Engineer: Which surface does this minibinder cover on its target, ribonuclease Z from Megamonas? The target sequence may be just one domain of the enzyme.

Target: MKLTVLLDNNTYIDQYFFGEPGLSYLLETDTEKILFDTGYSGIYLKNAKLMHVDLSNITHLIISHGHSDHTGGITHLLNYGLKNVQFIAHPNCFDKKRKNGKDIGSSVKPEDLESYFSLNLTKKPYWINENLVFLGEIPTIFDFERVPVGERWIDDKWVPDVNIDDSALAYKTDNGIFIITACSHSGICNIVEYAKKICNDEQILGIIGGFHLLKNDAKLQKTIEYLAKQNIPTLYPAHCVCLEAKIEMSKRLNIKEVATNFKLTI

Starting binder, 81 residues: SLIFVVTPGGKVKLADEDGEFEPKSFDFPPNAQVNLAFDEDEDRYLVQVFERTEKGLELLRQFVVEEKDGKPVLVPKPVLN

Co-folded model of the target and the binder:
């Protein structure tokens, strides 16, 4: 499976692609062409054009969670003449969300998408093929990771949002599991444990994406301690892993930088 | 949302989805990377220039994104070791 970073917060100096606080990945198998998140704006489409990547023939659109920096580019894709595209997300990814009084939720709703996509809104694991699974709702095993990010609207009030709609992809290979995540609001340690359970494998080959590690604190140190015990050959922290956190991680973990146009064969 | 691009000649352009860009020229090492981060403690955007060396990741320069006349601009922020 090939992974191309269409958009990240990070850019290479001499490649001339756009950066944005957001994430969008293209995943290509022999039979699937999968768009994983859409960034905040339509700029991932401009990057794809500069890369000579055609997104009109995608087979799947997958949304990791209902934040605007992952869903914001959906509206820009609707003009692409999409045919027979499956949309996969957690059903609560469309819940109203705010942080510090500002809307951070999805601007699109299921009724906006039904004429463009075959909707698959699921809390359960869904196997896209024999190797690739959308994990659905991530169980909490490690409480230290399940820190609220903003608020969600439920039962006529705003409550702290533990992001039950957060999910990830796991790719099962003969040598172990490769995890593709966006922000890991459910917790990267929780995602790893659930991926092992669903894939029936204890070996993690790598993880690409964001871990929501924004400072050097107890959450970062506990996350590093857990990940070090997993014996993961390479980590690809991106998007919502700050530079200070990457520096701290690099002391005990093998990490590589991710930027727009980064490519990986899994 | 704030977007950026590094153009030939080492200029960082800031824009939003409406396509407004304010060029700022910098000299970058040939293997540098440029990151747009949000500083939640200060409630503002940072543009960070860093590289990977044999010693690890090194922050070379950073800038605060401020607004001037309705447009984003880069203001230097010292790198503290």
């Amino acid at each position: 499976m090939k992974l191309t970073v269409l958009l990240d917060n990070n850019t290479y100096i001499d490649q001339y692609f756009f950066g944005e606080p957001g994430l969008s990945y293209l995943l290509e198998t022999d039979t699937e062409k999968i768009l994983f998140d859409t960034g905040y704006s339509g700029i991932y489409l401009k990057n794809a054009k500069l890369m000579h990547v055609d997104l009109s023939n995608i087979t799947h659109l997958i949304i990791s969670h209902g934040h605007s920096d992952h869903t914001g580019g959906i509206t820009h894709l609707l003009n692409y003449g999409l045919k027979n595209v499956q949309f996969i997300a957690h059903p609560n990814c469309f819940d109203k969300k705010r942080k510090n009084g500002k809307d951070i939720g999805s601007s699109v709703k299921p009724e906006d998408l039904e004429s463009y996509f075959s909707l698959n809104l699921t809390k359960k694991p869904y196997w896209i093929n024999e190797n690739l699974v959308f994990l659905g709702e991530i169980p909490t095993i490690f409480d230290f990771e399940r820190v609220p990010v903003g608020e969600r609207w439920i039962d006529d009030k705003w409550v702290p949002d533990v992001n039950i709609d957060d999910s990830a992809l796991a790719y099962k290979t003969d040598n172990g599991i490769f995890i593709i995540t966006a922000c890991s609001h459910s917790g990267i340690c929780n995602i790893v444990e659930y991926a092992k359970k669903i894939c029936n494998d204890e070996q993690i080959l790598g993880i690409i994406g964001g871990f929501h590690l924004l400072k050097n604190d107890a959450k970062l140190q506990k996350t590093i301690e857990y990940l070090a015990k997993q014996n993961i050959p390479t980590l690809y922290p991106a998007h919502c892993v700050c530079l200070e956190a990457k520096i701290e991680m690099s002391k005990r973990l093998n990490i590589k930088e991710v930027a727009t146009n980064f490519k990986l064969t899994i | 949302s704030l977007i950026f691009v590094v153009t030939p000649g080492g200029k960082v352009k800031l824009a939003d989805e409406d396509g407004e860009f304010e060029p700022k020229s910098f000299d970058f090492p040939p293997n540098a990377q440029v990151n747009l981060a949000f500083d939640e403690d200060e409630d503002r955007y940072l543009v960070q220039v860093f590289e990977r060396t044999e010693k690890g990741l090194e922050l070379l320069r950073q800038f605060v994104v401020e607004e001037k006349d309705g447009k984003p601009v880069l203001v230097p922020k010292p790198v503290l070791n």

Analyst: It covers the target's strand from Asn10 to Tyr12, the loop residues on either side, and a patch formed by Leu243, Lys246 and Glu257. Binder Val34 and Leu36 make backbone hydrogen bonds with target Thr11 and Asn9, and binder Phe4 does so with target Gly19. Every structure and outcome here is computed, and none is measured.

Engineer: The first trial changes binder serine 1 to proline and leucine 57 to glutamate. What happens?

Analyst: Predicted binding is greatly reduced. Binder Leu57 lies against target Leu243, Lys246 and Glu257. Glutamate loses Lys246 and brings a negative charge close to Glu257, while Pro1 gives up serine's contact with target Tyr40. Repulsion is a plausible cause, but either replacement could be responsible. The starting design remains the baseline.

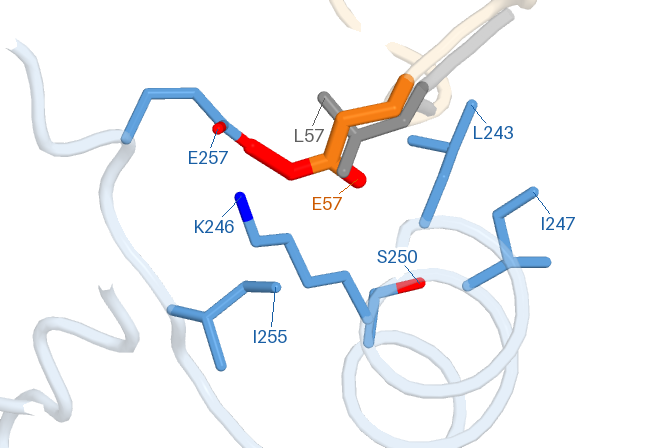
Leucine 57 to glutamate near target Leu243, Lys246 and Glu257, with the old side chain gray, the new one orange and target residues blue. Each close-up shows one of several predicted models, with close polar atoms joined by dashes; the description keeps to bonds found in a majority of the models.

Engineer: What about valine 5 to lysine, in the binder's first strand?

Analyst: The modelled interaction gets stronger, and Lys5 joins the baseline. Both side chains rest against target Tyr16 and Phe18, so the list of partners doesn't explain the gain. Lysine's long, flexible carbon chain may fit along those rings better while keeping its charged tip in water.

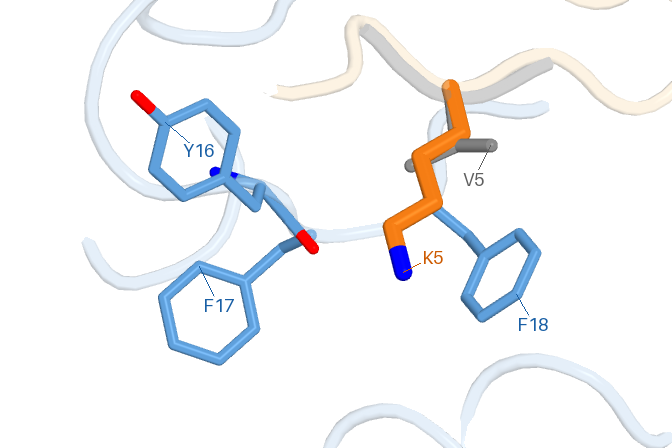
Valine 5 to lysine beside target Tyr16, Phe17 and Phe18.

Engineer: And proline 8 to asparagine, in the loop after that strand?

Analyst: That is predicted to be damaging, so Pro8 stays. Proline touches target Tyr16, and asparagine keeps that contact and adds a hydrogen bond to it. Binder Ile3 also gains target Glu20. The contacts offer no clear reason for the loss, though proline's rigid ring may help hold the loop in shape.

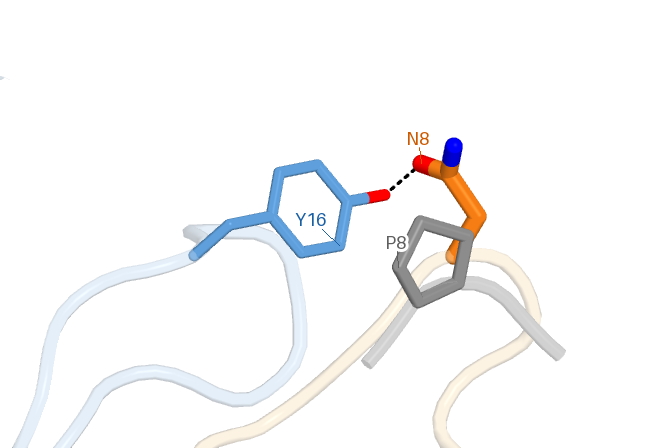
Proline 8 to asparagine next to target Tyr16.

Engineer: How does the binder fare with glutamine 33 to serine plus leucine 57 to arginine?

Analyst: The modelled interaction gets much weaker, and neither is kept. Ser33 preserves glutamine's hydrogen bond to target Asn10 but no longer reaches Tyr12 or Glu257. Arg57 forms a salt bridge with Glu257, yet leaves Leu243 and sits near the positive Lys246. Binder Arg52 also loses its hydrogen bond to the backbone of target Ile255. The blame can't be divided, but with opposite target charges flanking position 57, either charge there may meet repulsion.

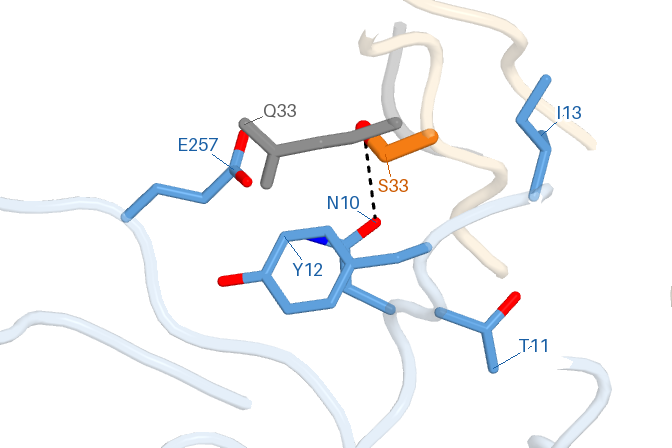
Glutamine 33 to serine, with target Asn10, Tyr12 and Glu257.

Engineer: Take asparagine 35 to glutamine together with glutamate 40 to methionine.

Analyst: Predicted binding is sharply reduced, leaving the baseline as it is. Binder Asn35 sits against target Asn9 and Asn10, whereas the longer glutamine leaves Asn9 and hydrogen bonds to Lys246. In the loop at 40, methionine still touches target Leu214 but cannot make glutamate's salt bridge with Lys99. Hydrogen bonds from binder Gln33 to Asn10 and Val34 to Thr11 also disappear, so the cost could come from the missing charge, a disturbed strand pairing, or both.

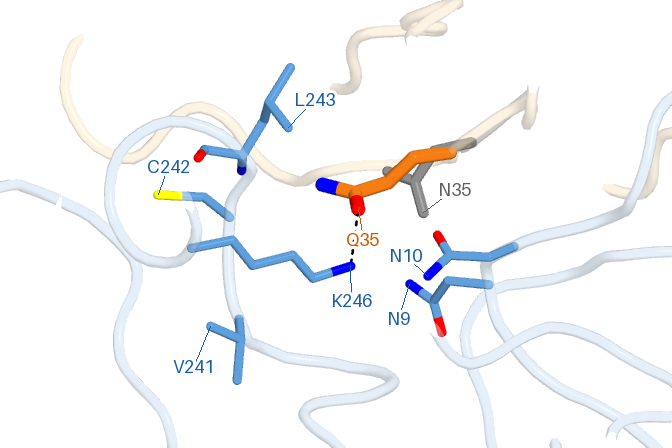
Asparagine 35 to glutamine among target Asn9, Asn10 and Lys246.

Engineer: What comes of phenylalanine 4 to serine with proline 30 to leucine?

Analyst: The pair is predicted to be tolerated, with no clear gain, and isn't carried forward. Serine loses the ring's contacts with target Asn9, Thr11 and Gly19 but retains the backbone hydrogen bond to Gly19. In a binder loop, Pro30 only grazes target Ile13, while leucine settles against Asp14. Either the ring is dispensable or the leucine makes up for it.

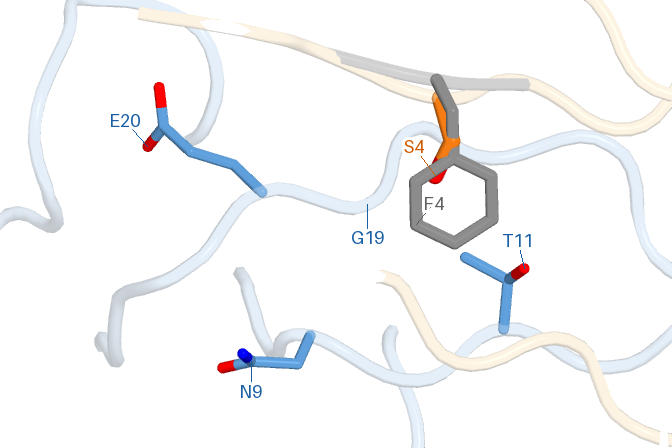
Phenylalanine 4 to serine near target Asn9, Thr11 and Gly19.

Engineer: And leucine 2 to alanine alongside phenylalanine 28 to tyrosine, both in binder loops?

Analyst: These are predicted to be very damaging, and both are dropped. The contacts hardly account for it. Leucine and alanine alike only brush target Glu20 and Pro21, and either ring at 28 meets target Ile13. Binder Ile3 loses target Phe18, while Leu36 gains Glu20. Perhaps the smaller side chain or the added hydroxyl unsettles the binder's own fold.

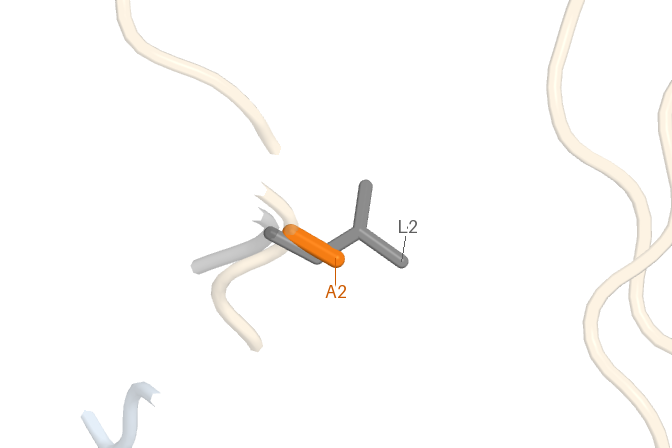
Leucine 2 to alanine, with no target residue close enough to be drawn.

Engineer: What do serine 1 to glycine and alanine 37 to glutamate do?

Analyst: Predicted binding is improved, and both enter the baseline. Gly1 retains only a faint contact with target Tyr40. On the binder strand that pairs with the target, Ala37 has no consistent partner, but glutamate reaches target Cys242. That extra reach may help, although no salt bridge appears and the glycine's share can't be separated out.

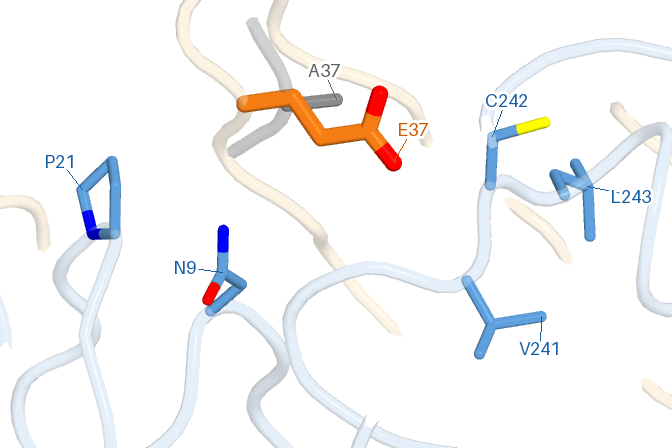
Alanine 37 to glutamate near target Pro21, Cys242 and Leu243.

Engineer: Back at position 4, how does phenylalanine 4 to histidine do?

Analyst: The modelled interaction gets weaker, so Phe4 is retained. Histidine adds hydrogen bonds to target Thr11 and the Gly19 backbone but loses contact with Asn9. Binder Val34 loses a hydrogen bond to Thr11, and Lys5 slips off target Tyr16. Since serine is tolerated in its paired trial, polarity alone seems an unlikely cause. Histidine may instead compete with the binder's strand for Thr11.

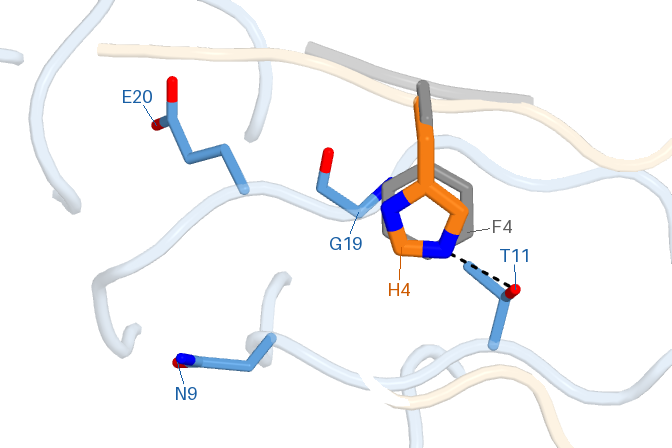
Phenylalanine 4 to histidine beside target Thr11 and Gly19.

Engineer: What about leucine 57 to isoleucine?

Analyst: Predicted binding is essentially unchanged, and the baseline keeps leucine. Isoleucine still touches target Lys246 and Glu257, and trades Leu243 for Ile247. Set beside the glutamate and arginine trials, this suggests an uncharged, hydrophobic side chain suits the spot, with some freedom of shape.

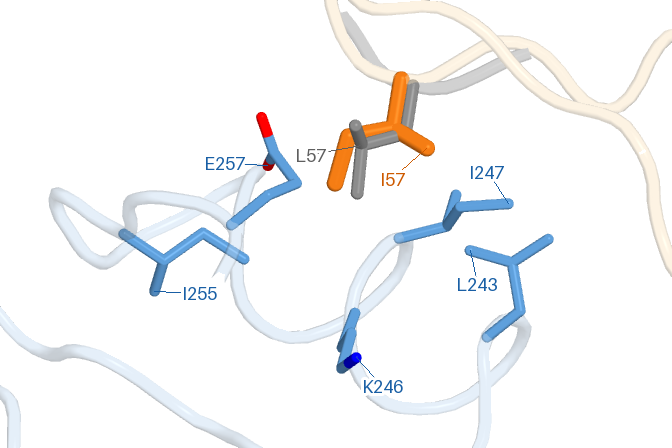
Leucine 57 to isoleucine among target Leu243, Lys246, Ile247 and Glu257.

Engineer: And phenylalanine 50 to lysine, on the neighbouring binder strand?

Analyst: Predicted binding is reduced, and Phe50 stays. Its ring meets target Asn10, Leu243 and Glu257. Lysine keeps Leu243 and forms a salt bridge with Glu257, but loses Asn10 and comes close to the like charge of Lys246. Binder Arg52 loses its hydrogen bond to target Ile255 and its snug fit against Glu257. The new salt bridge apparently can't repay those losses.

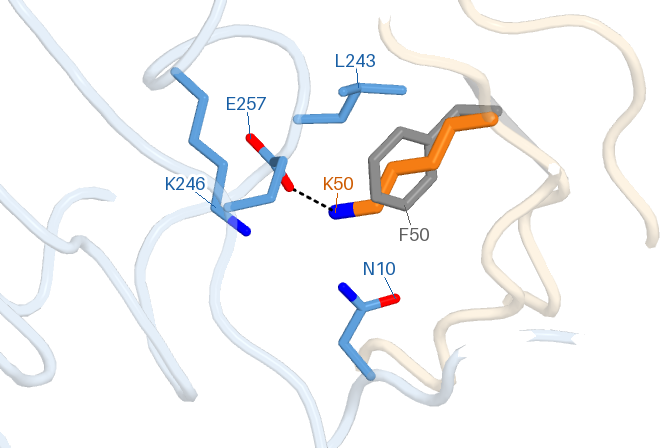
Phenylalanine 50 to lysine, with target Asn10, Leu243, Lys246 and Glu257.

Engineer: Does glutamate 17 to glutamine make a difference?

Analyst: It is predicted to be tolerated, with about the same result, and isn't adopted. In this binder loop, glutamate touches target Ser41, while glutamine has no lasting partner. Neither that contact nor the charge seems to count for much.

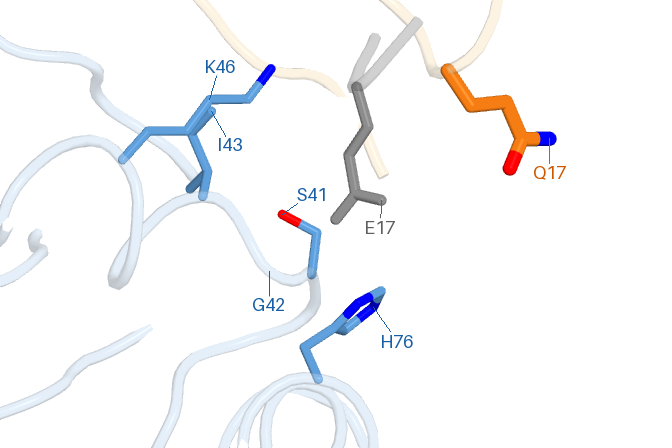
Glutamate 17 to glutamine near target Ser41, Ile43 and Lys46.

Engineer: How about isoleucine 3 to alanine with threonine 7 to aspartate, both in the first strand?

Analyst: Together they are predicted to be advantageous, and they become part of the baseline. Ile3 touches target Phe18 and Ile43, whereas alanine touches Glu20 and Ile43. Position 7 only skims target Tyr16 either way. Binder Lys5 gains target Phe17, although Phe4 loses Asn9, Ala32 loses a contact with Ile13 and Glu37 leaves Cys242. The smaller alanine may let the strand settle differently, but neither replacement can be credited alone.

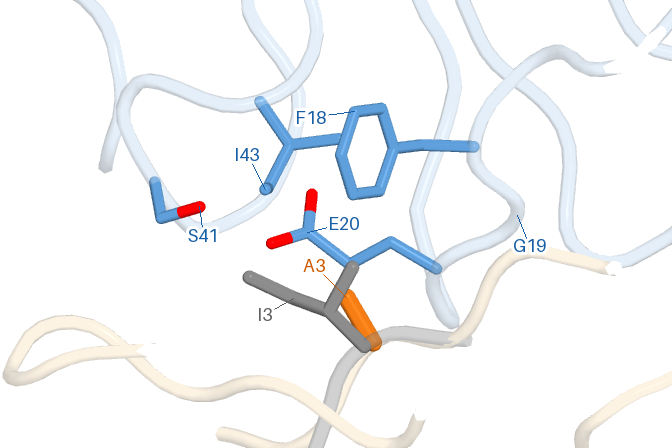
Isoleucine 3 to alanine near target Phe18, Glu20 and Ile43.

Engineer: What follows from glutamine 33 to asparagine and arginine 52 to leucine?

Analyst: The modelled interaction gets far weaker, so the baseline stands. The shorter Asn33 loses the hydrogen bond to target Asn10 and only grazes Tyr12 and Glu257. Leu52 has no stable contact, giving up arginine's salt bridge with Glu257 and hydrogen bond to the Ile255 backbone. Farther away, binder Lys5 loses some of its hold too. Both positions probably need their reach, though their effects are mixed here.

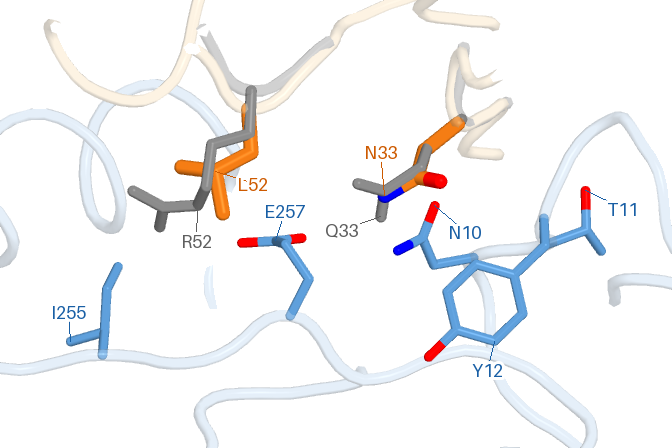
Glutamine 33 to asparagine and arginine 52 to leucine, with target Asn10, Tyr12, Ile255 and Glu257.

Engineer: And lysine 5 to phenylalanine?

Analyst: That is predicted to be damaging, and lysine is kept. In this baseline, Lys5 lies along target Tyr16, Phe17 and Phe18 and hydrogen bonds to the Tyr16 backbone. Phenylalanine retains only Phe18. As with valine, hydrophobicity alone seems less useful here than a flexible chain that can donate a hydrogen bond.

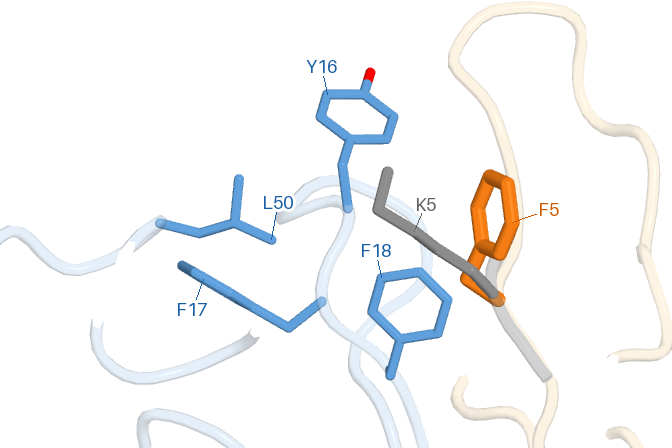
Lysine 5 to phenylalanine beside target Tyr16, Phe17 and Phe18.

Engineer: Which design comes out best overall?

Analyst: The one carrying serine 1 to glycine, isoleucine 3 to alanine, valine 5 to lysine, threonine 7 to aspartate and alanine 37 to glutamate. Its predicted binding is greatly improved over the start, and its interface is modelled with confidence.

Final binder: GLAFKVDPGGKVKLADEDGEFEPKSFDFPPNAQVNLEFDEDEDRYLVQVFERTEKGLELLRQFVVEEKDGKPVLVPKPVLN

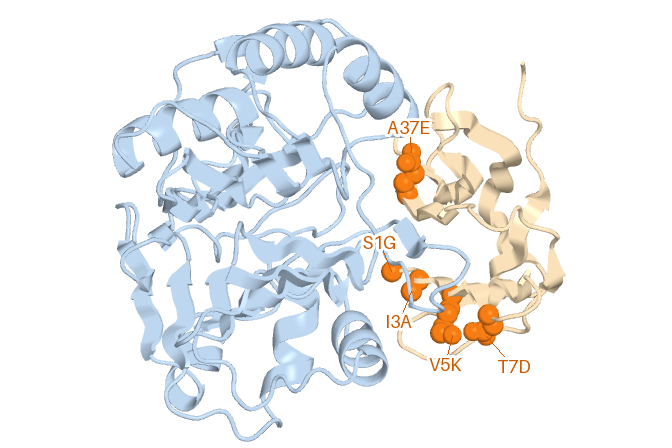
The whole final complex, with the target pale blue, the binder pale orange and the side chains that differ from the start as orange spheres.

Engineer: So what does this target want from a binder?

Analyst: The predictions favor preserving the backbone pairing of binder positions 4, 32, 34 and 36 with target Gly19, Ile13, Thr11 and Asn9. At the target's aromatic loop, they favor lysine at 5 and proline at 8. Around target Leu243, Lys246 and Glu257, they favor phenylalanine at 50 and leucine or isoleucine at 57.

On evidence from paired replacements, they also favor long polar side chains in Gln33 and Arg52, Asn35 against the target strand, and Glu40 facing target Lys99. The pairs Gly1 with Glu37 and Ala3 with Asp7 are best kept together. The predictions argue against charges at 50 or 57, histidine at 4, combining Ala2 with Tyr28, and adding a hydrogen bond or salt bridge at the expense of those already in place.